The starting design is a 67-residue, two-helix minibinder set against a glyoxalase/fosfomycin resistance/dioxygenase domain-containing protein from Cytophagia.

Target sequence: MNNLVSIVEIPVTNNNRAVKFYESILDIEIQSIDMQGTEMGIFPSDGQSASVVLTKGEGYEPASSGVLVHLNGGEDLEPILKKVEQFGGEILLSKTLIDEENGYFALFLDSEGNRMGLHSKK

Starting binder sequence: SNMTPREREKQIMFNNVELILETGKEHRMKVFKKRLKKQGTSDEDAKRAYREALERAKDEIRQRLFG

Co-folded model of the target and the binder:
Amino acid sequence: MNNLVSIVEIPVTNNNRAVKFYESILDIEIQSIDMQGTEMGIFPSDGQSASVVLTKGEGYEPASSGVLVHLNGGEDLEPILKKVEQFGGEILLSKTLIDEENGYFALFLDSEGNRMGLHSKK
Amino acid sequence: SNMTPREREKQIMFNNVELILETGKEHRMKVFKKRLKKQGTSDEDAKRAYREALERAKDEIRQRLFG
């Protein structure tokens, strides 16, 4: 059994702001689409991992509690985390050791107020 | 395969866009229909407009990715 998560939707209230936030902290290009009032920002995909999309529309409310998604922080989450406040987010928990085998995590609020995690091996 | 690595990346991205647009379309269409009903638009006219907008969005992304 693999790839149990197929799609992650991150609710947003301002699509342009959220796209800029995630493009900047992750150094990625997001494809923006407006589907008749539902605005979406679609993250790059490798065809293997879950699809990630920013969604603005009825029923998509940012939240600082509930389900928590940990984004892949690459080799080291610190460079990503250091950009969070610059682009409108807030650091909730700085880089923290889980243990030697499992690496590190951190927590932040994105530009929309969603609570998010980061995980890296180093 | 016959694709270059660059062409494969673009195809994967387009497939991802299609997945996202198709997965949520029934819900988004219902929301759209409800909004247009308040403006006097029939369900069938709203559904047709949504489907046409969906195809236009796919075409726009295809153009962005493949030129």

The first helix makes most of the contacts, laying Val17, Ile20 and Leu21 across a hydrophobic patch on the target's strands that includes Ile7, Ile33, Met40, Ile42 and Val53. The second helix runs past target Gln31 and Ile33, and both helices meet the target loop carrying Met35 and Gln36. All structures and binding changes described here are computed predictions, not experimental observations. Each candidate is compared with its parent, the best design up to that point.

Could Met13→Phe/Gly24→Lys/Arg28→Leu cost the binder some of its grip on the target?

Prediction: No, the grip tightens. All three swaps lie on the first helix. Where glycine has no lasting contact, Lys24 forms a salt bridge with target Glu9, hydrogen-bonds to target Tyr60 and rests against target Met40. Phe13 trades target Ile42 for Phe43 and Pro44, while Leu28 adds target Met35 to the contacts arginine makes. Charge pairing and hydrophobic packing may both help, though no single swap can take the credit. This candidate becomes the parent.

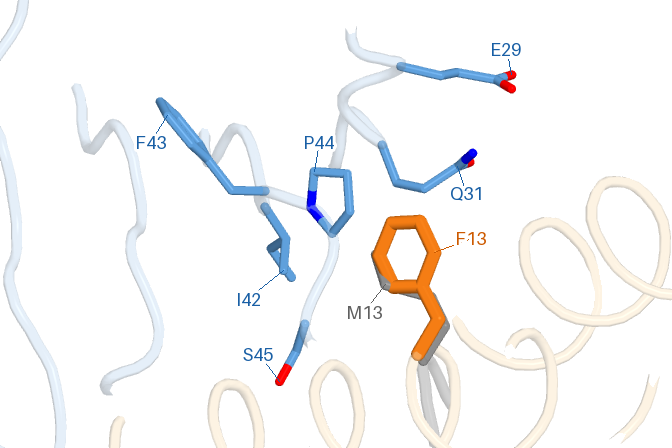
Met13→Phe beside target Gln31, Ile42, Phe43 and Pro44, with the old side chain gray, the new one orange and target residues blue. Only one of the repeated predictions is pictured each time, with dashes for its possible hydrogen bonds; the discussion ignores those that don't recur across predictions.

Is Asn16→Tyr a gain, a loss or neutral for binding?

Prediction: A large loss. In the parent, Asn16 on the first helix sits against target Ser45 and hydrogen-bonds to target Ser51. With tyrosine, the binder cannot be placed reliably, so its new contacts are unknown. The ring may be too bulky for this small polar site.

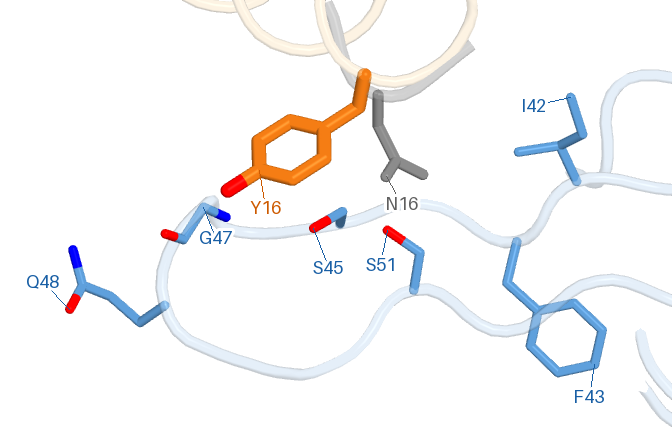
Asn16→Tyr near target Phe43, Ser45 and Ser51.

Would Ala53→Leu make binding weaker than the parent's, or stronger?

Prediction: Much stronger, most likely. Ala53, on the second helix, only grazes target Met35, whereas leucine settles against both Met35 and Gln36. The longer hydrophobic side chain probably fills space beside this loop that a methyl group leaves open. Nearby, binder Arg35 gains packing against target Gln36, although binder Phe32 lets go of target Met35. The swap is carried forward.

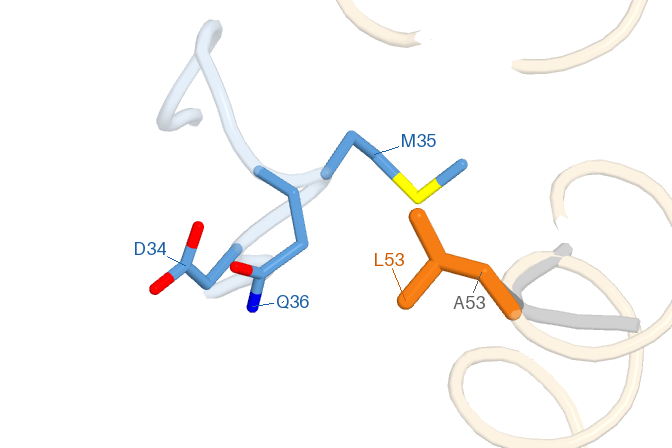
Ala53→Leu beside target Asp34, Met35 and Gln36.

Could Phe13→Trp/Asn16→Met/Lys24→Ile loosen the binder's hold?

Prediction: Yes, it loosens greatly. No dependable bound structure emerges. Methionine and isoleucine cannot reproduce the parent's polar links from Asn16 to target Ser51 and from Lys24 to target Glu9 and Tyr60, and tryptophan needs more room than Phe13. Any of these could contribute.

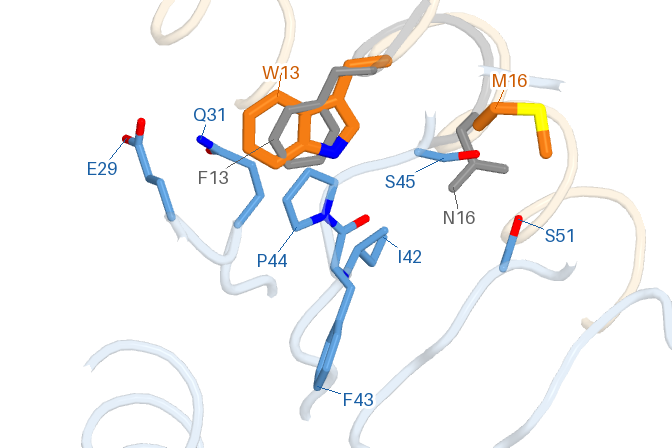
Phe13→Trp/Asn16→Met with target Gln31, Ile42, Phe43, Pro44, Ser45 and Ser51.

Does Phe13→Gln/Lys24→Leu/Leu53→Ser count as a gain, a loss or neutral?

Prediction: A large loss. Gln13 finds a hydrogen bond to the backbone of target Ser45 but gives up the ring's contacts with target Gln31, Ile42 and Phe43. Leu24 touches target Glu9 without pairing with its charge, and Ser53 scarcely reaches target Met35. The new hydrogen bond seems poor compensation for losses spread along the interface.

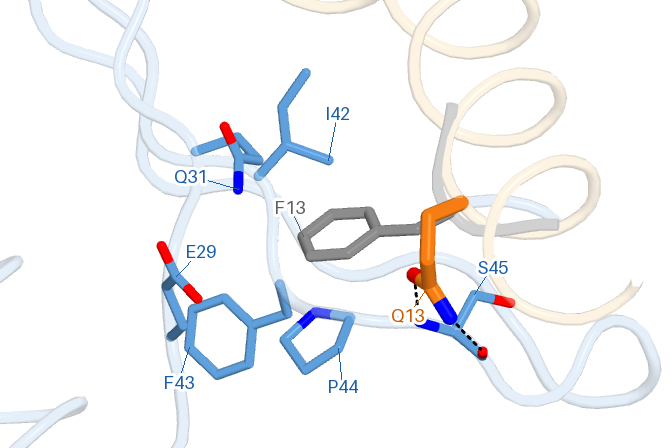
Phe13→Gln with target Gln31, Ile42, Phe43, Pro44 and Ser45.

Would Phe13→Leu/Arg35→Asn/Arg64→Ser leave binding weaker or stronger?

Prediction: Weaker, most likely. Leu13 reaches only target Pro44 and Ser45. In the parent, Arg35 hydrogen-bonds to the backbone of target Gln36, and Arg64 to target Gln31 and the backbone of target Ser32. Their replacements lose these bonds, probably because asparagine and serine, though polar, are too short to span the gaps.

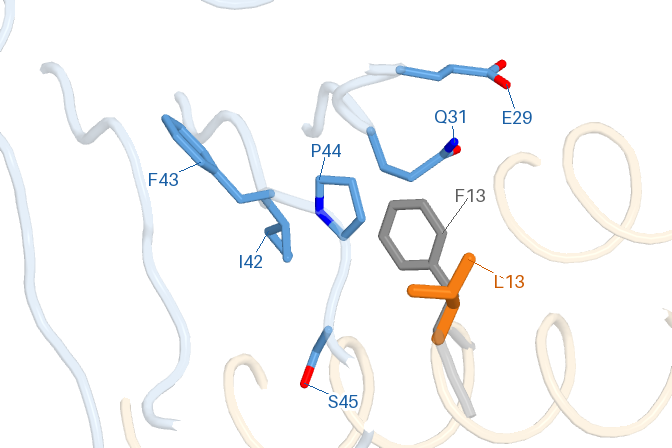
Phe13→Leu near target Gln31, Ile42, Phe43, Pro44 and Ser45.

Could Leu19→Phe/Met29→Lys/Ile61→Val cost the binder some grip?

Prediction: No, the grip tightens. On the first helix, Phe19 reaches target Ile7, with which the parent's leucine has no stable contact. Binder position 29 stays off the interface, and Val61 on the second helix keeps isoleucine's contacts with target Gln31 and Ile33. The added hydrophobic contact is the most visible explanation, but it is not tested alone. All three swaps pass into the parent.

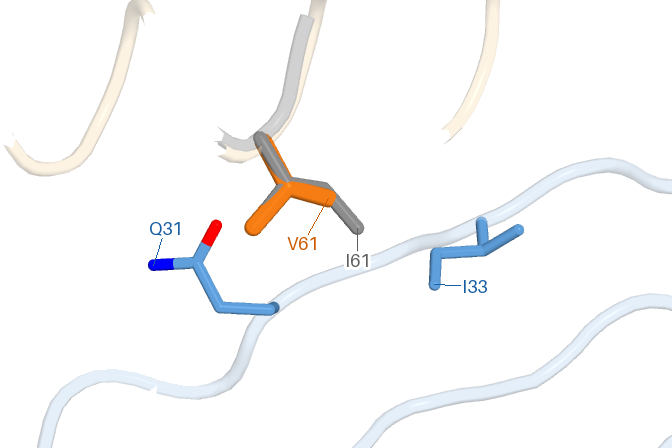
Ile61→Val beside target Gln31 and Ile33.

Is Leu54→Ala best described as a gain, a loss or neutral?

Prediction: Neutral. Leu54 on the second helix leans on target Met35, and alanine all but loses that contact. Binder Leu21, Leu28, Tyr50 and Leu53 also surround this methionine, which may make Leu54 dispensable. The parent stays as it is.

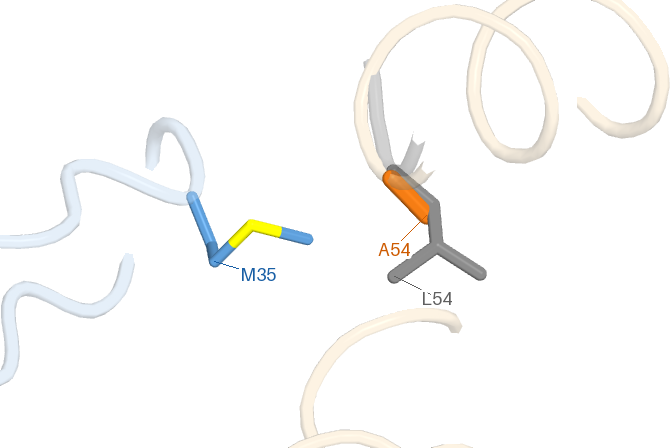
Leu54→Ala beside target Met35.

Would Arg6→Glu/Lys24→Leu/Leu36→Lys give weaker binding than the parent, or stronger?

Prediction: Weaker, most likely. Binder position 6 has no lasting target contact either way, and binder Lys36 merely brushes target Gln36. The clearest change is that Leu24 lies against target Glu9 without lysine's salt bridge, its hydrogen bond to target Tyr60 or its contact with target Met40. That is the likeliest cause, though the other two swaps also alter charge.

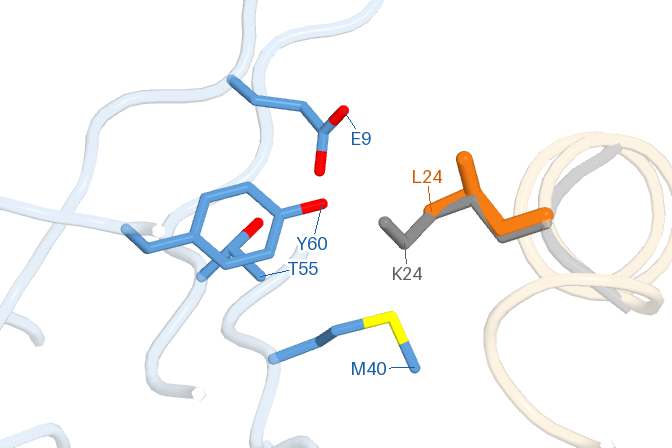
Lys24→Leu with target Glu9, Met40, Thr55 and Tyr60.

Could Lys24→Tyr/Val31→Tyr/Leu65→Asn weaken the binder's grip?

Prediction: Yes, by a wide margin. Tyr24 touches target Ile7 and hydrogen-bonds to target Glu9, but the salt bridge and the bond to target Tyr60 disappear. Binder Tyr31 adds contact with target Glu58, while Asn65 largely loses leucine's contact with target Gln31. A neutral hydrogen bond may be a poor substitute for a charge pair, although the three effects cannot be separated.

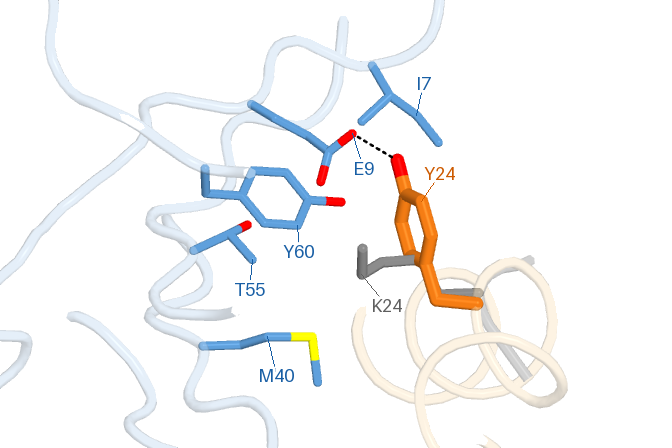
Lys24→Tyr with target Ile7, Glu9, Met40 and Tyr60.

For binding, is Ile20→Val a gain, a loss or neutral?

Prediction: Neutral. Valine, one carbon smaller, loses target Ile7 but stays against target Ile42 and Val53. It keeps the branched, hydrophobic character that suits these strands, and binder Phe19 and Thr23 still cover target Ile7, which may explain the tolerance. The parent retains Ile20.

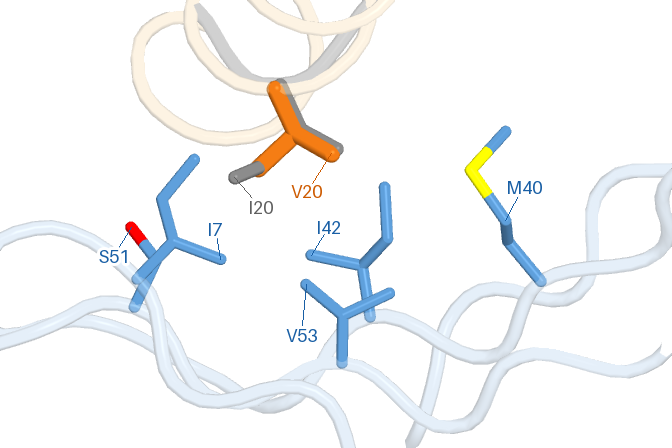
Ile20→Val near target Ile7, Ile42 and Val53.

Would binding be weaker or stronger with Ile12→Arg/Asn16→Gln/Ile20→Met?

Prediction: Weaker, most likely. Arg12 rests on target Asp46 as isoleucine does, without forming a salt bridge, and Met20 keeps the same hydrophobic partners. Gln16 gains contact with target Ile42 but drops the hydrogen bond to target Ser51. Its extra carbon may misplace the amide, one possible source of the decline.

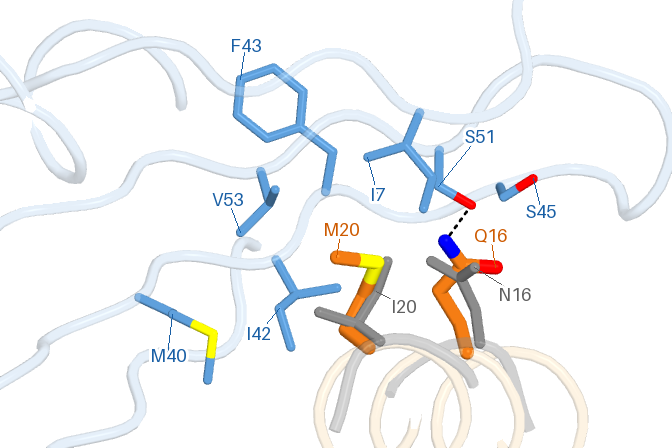
Asn16→Gln/Ile20→Met with target Ile7, Ile42, Ser45, Ser51 and Val53.

Could Phe32→Val/Arg35→Ile/Leu53→Pro cost the binder some of its hold?

Prediction: Yes, a great deal of it. All three parent residues contact target Gln36, and the candidate has no trustworthy placement to compare. Proline probably disturbs the second helix, valine offers less surface than phenylalanine, and isoleucine cannot supply arginine's hydrogen bond to the loop backbone.

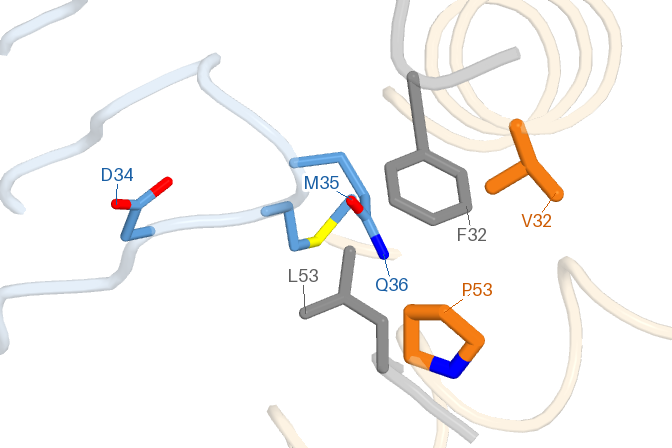
Phe32→Val/Leu53→Pro beside target Asp34, Met35 and Gln36.

Does Glu9→Arg/Phe13→Glu/Leu28→Lys in the binder amount to a gain, a loss or no change?

Prediction: A large loss. Binder position 9 remains off the interface. Glu13 loses the ring's packing and lies near target Glu29, where like charges may repel. Lys28 keeps target Thr38 and Met40 but loses target Met35. Putting charges at two hydrophobic contact sites is a plausible cause.

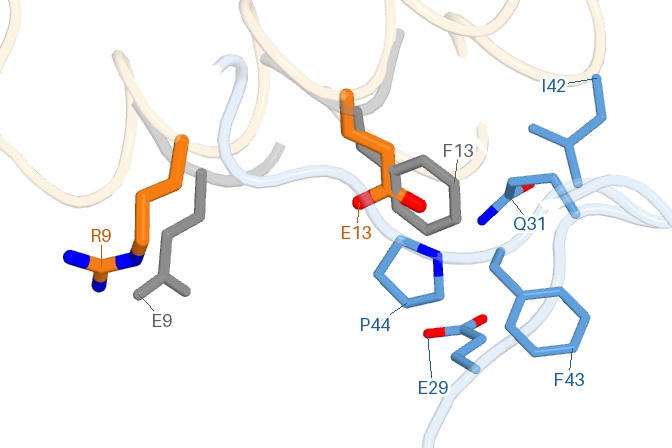
Binder Glu9→Arg/Phe13→Glu with target Glu29, Gln31, Ile42, Phe43 and Pro44.

Would Phe13→Ala/Lys24→Arg/Val61→Glu make binding weaker or stronger?

Prediction: Much weaker, most likely. Arg24 preserves the links to target Glu9 and Tyr60, though not the contact with target Met40, so suspicion falls more on the other swaps. Ala13 keeps none of the ring's contacts, and Glu61 gives up valine's packing against hydrophobic target Ile33. Binder Arg64 also loses its bond to the backbone of target Ser32.

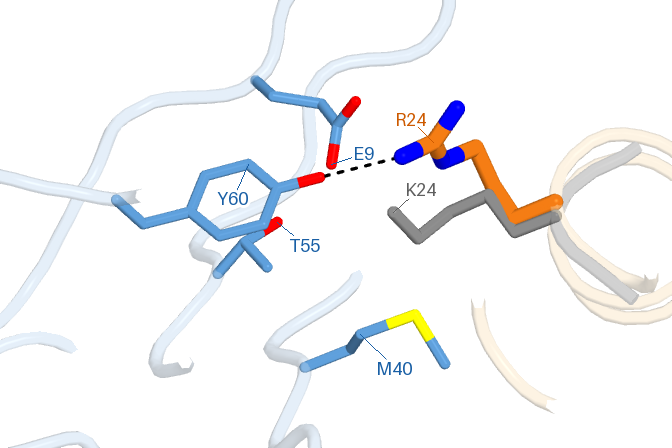
Lys24→Arg with target Glu9, Met40, Thr55 and Tyr60.

Could Leu21→Ile/Arg35→Met/Arg64→Ile loosen the grip on the target?

Prediction: Yes, it loosens sharply. Leu21 fits against target Ile33 and Met35, whereas the differently branched isoleucine only skims target Ile33 and Met40. The binder's new Met35 still touches target Gln36, but the hydrogen bonds of both arginines are gone. Hydrophobic replacements, like the earlier short polar ones, seem unable to do their job.

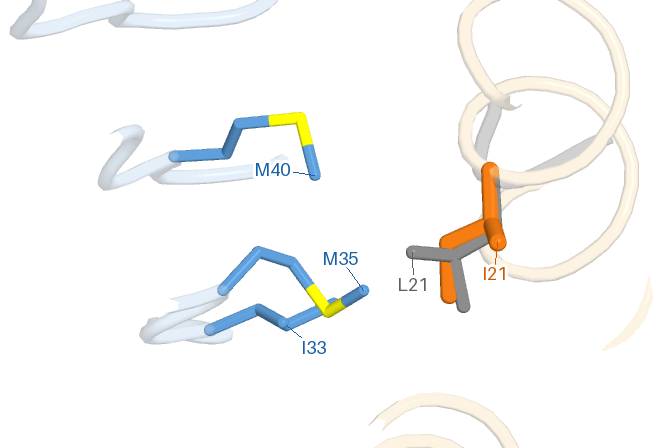
Leu21→Ile beside target Ile33, Met35 and Met40.

Is Asn16→Asp/Val17→Leu/Leu53→Trp a gain, a loss or neutral?

Prediction: A large loss. Asp16 keeps the hydrogen bond to target Ser51, Leu17 keeps target Ile42 while losing target Gln31, and Trp53 adds a bond to the backbone of target Asp34. These modest changes do not account for so large a drop. A negative charge at binder position 16 or crowding at position 17 might contribute.

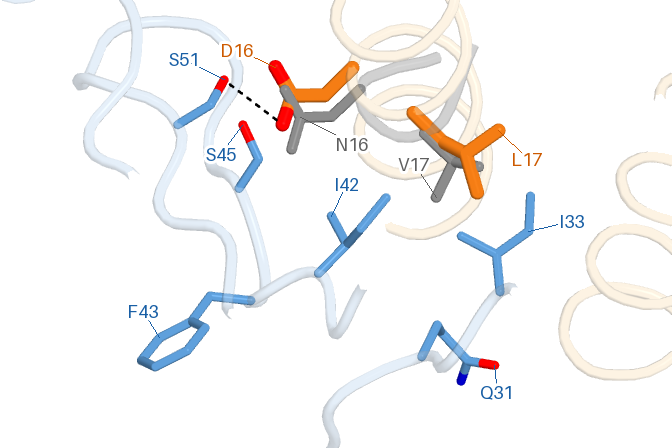
Asn16→Asp/Val17→Leu with target Gln31, Ile42, Ser45 and Ser51.

Would Leu28→Phe leave binding weaker than the parent's, or stronger?

Prediction: Much weaker, most likely. Phenylalanine meets the same target residues as leucine, Met35, Thr38 and Met40, and binder His27 even gains a hydrogen bond to target Thr38. The contacts leave the result unexplained. Perhaps the larger, rigid ring fits poorly beside the two methionines.

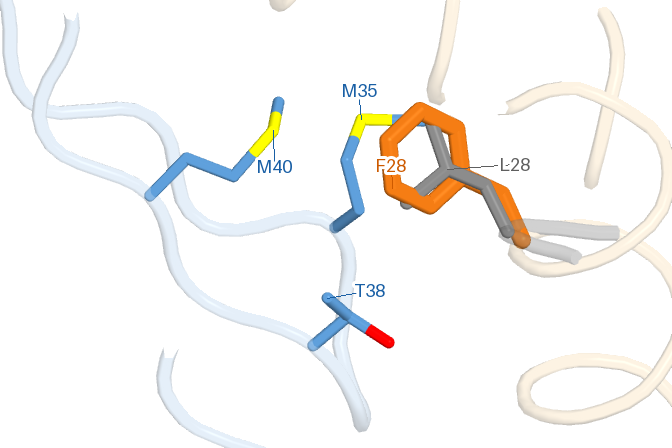
Leu28→Phe beside target Met35, Thr38 and Met40.

Could Leu53→Trp on its own cost the binder some grip?

Prediction: No, the grip stays about as before. Tryptophan keeps leucine's contacts with target Met35 and Gln36 and hydrogen-bonds to the backbone of target Asp34. Possibly offsetting this, binder Leu21 loses target Met35 and binder Lys34 loses its salt bridge with target Glu58. The result points to Asn16→Asp, Val17→Leu or both as the trouble in the earlier candidate containing Trp53. The parent keeps leucine.

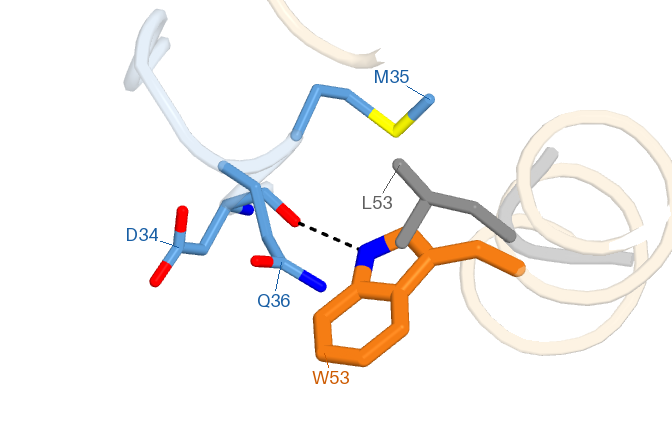
Leu53→Trp beside target Asp34, Met35 and Gln36.

Which design comes out best overall?

It carries Met13→Phe/Leu19→Phe/Gly24→Lys/Arg28→Leu/Met29→Lys/Ala53→Leu/Ile61→Val. Its interface is modelled with confidence, and it is predicted to bind far better than the starting design.

Final binder sequence: SNMTPREREKQIFFNNVEFILETKKEHLKKVFKKRLKKQGTSDEDAKRAYRELLERAKDEVRQRLFG

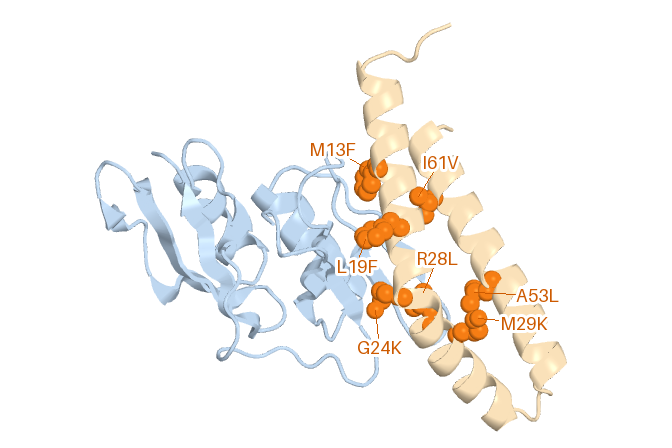
The whole final complex, with the target pale blue, the binder pale orange and side chains that differ from the start as orange spheres.

What does this target want from a binder?

The predictions favor well-fitted hydrophobic side chains around target Met35. Single swaps give the firmest evidence: at binder position 53, leucine far outdoes alanine and tryptophan adds nothing further, while at position 28 leucine far outdoes phenylalanine. Over the target's strands, the favored design uses Val17, Phe19, Ile20, Leu21 and Val61. Valine at position 20 or alanine at position 54 is tolerated.

The predictions also favor phenylalanine at binder position 13, lysine at 24 facing target Glu9 and Tyr60, asparagine at 16 facing target Ser51, and arginines at 35 and 64 that reach the target's backbone. These preferences are less certain because they rest mostly on combined swaps. The same results argue against a bulky ring at binder position 16 or 28, a negative charge at 13 or 61, an uncharged residue at 24, and a very small side chain or proline at 53.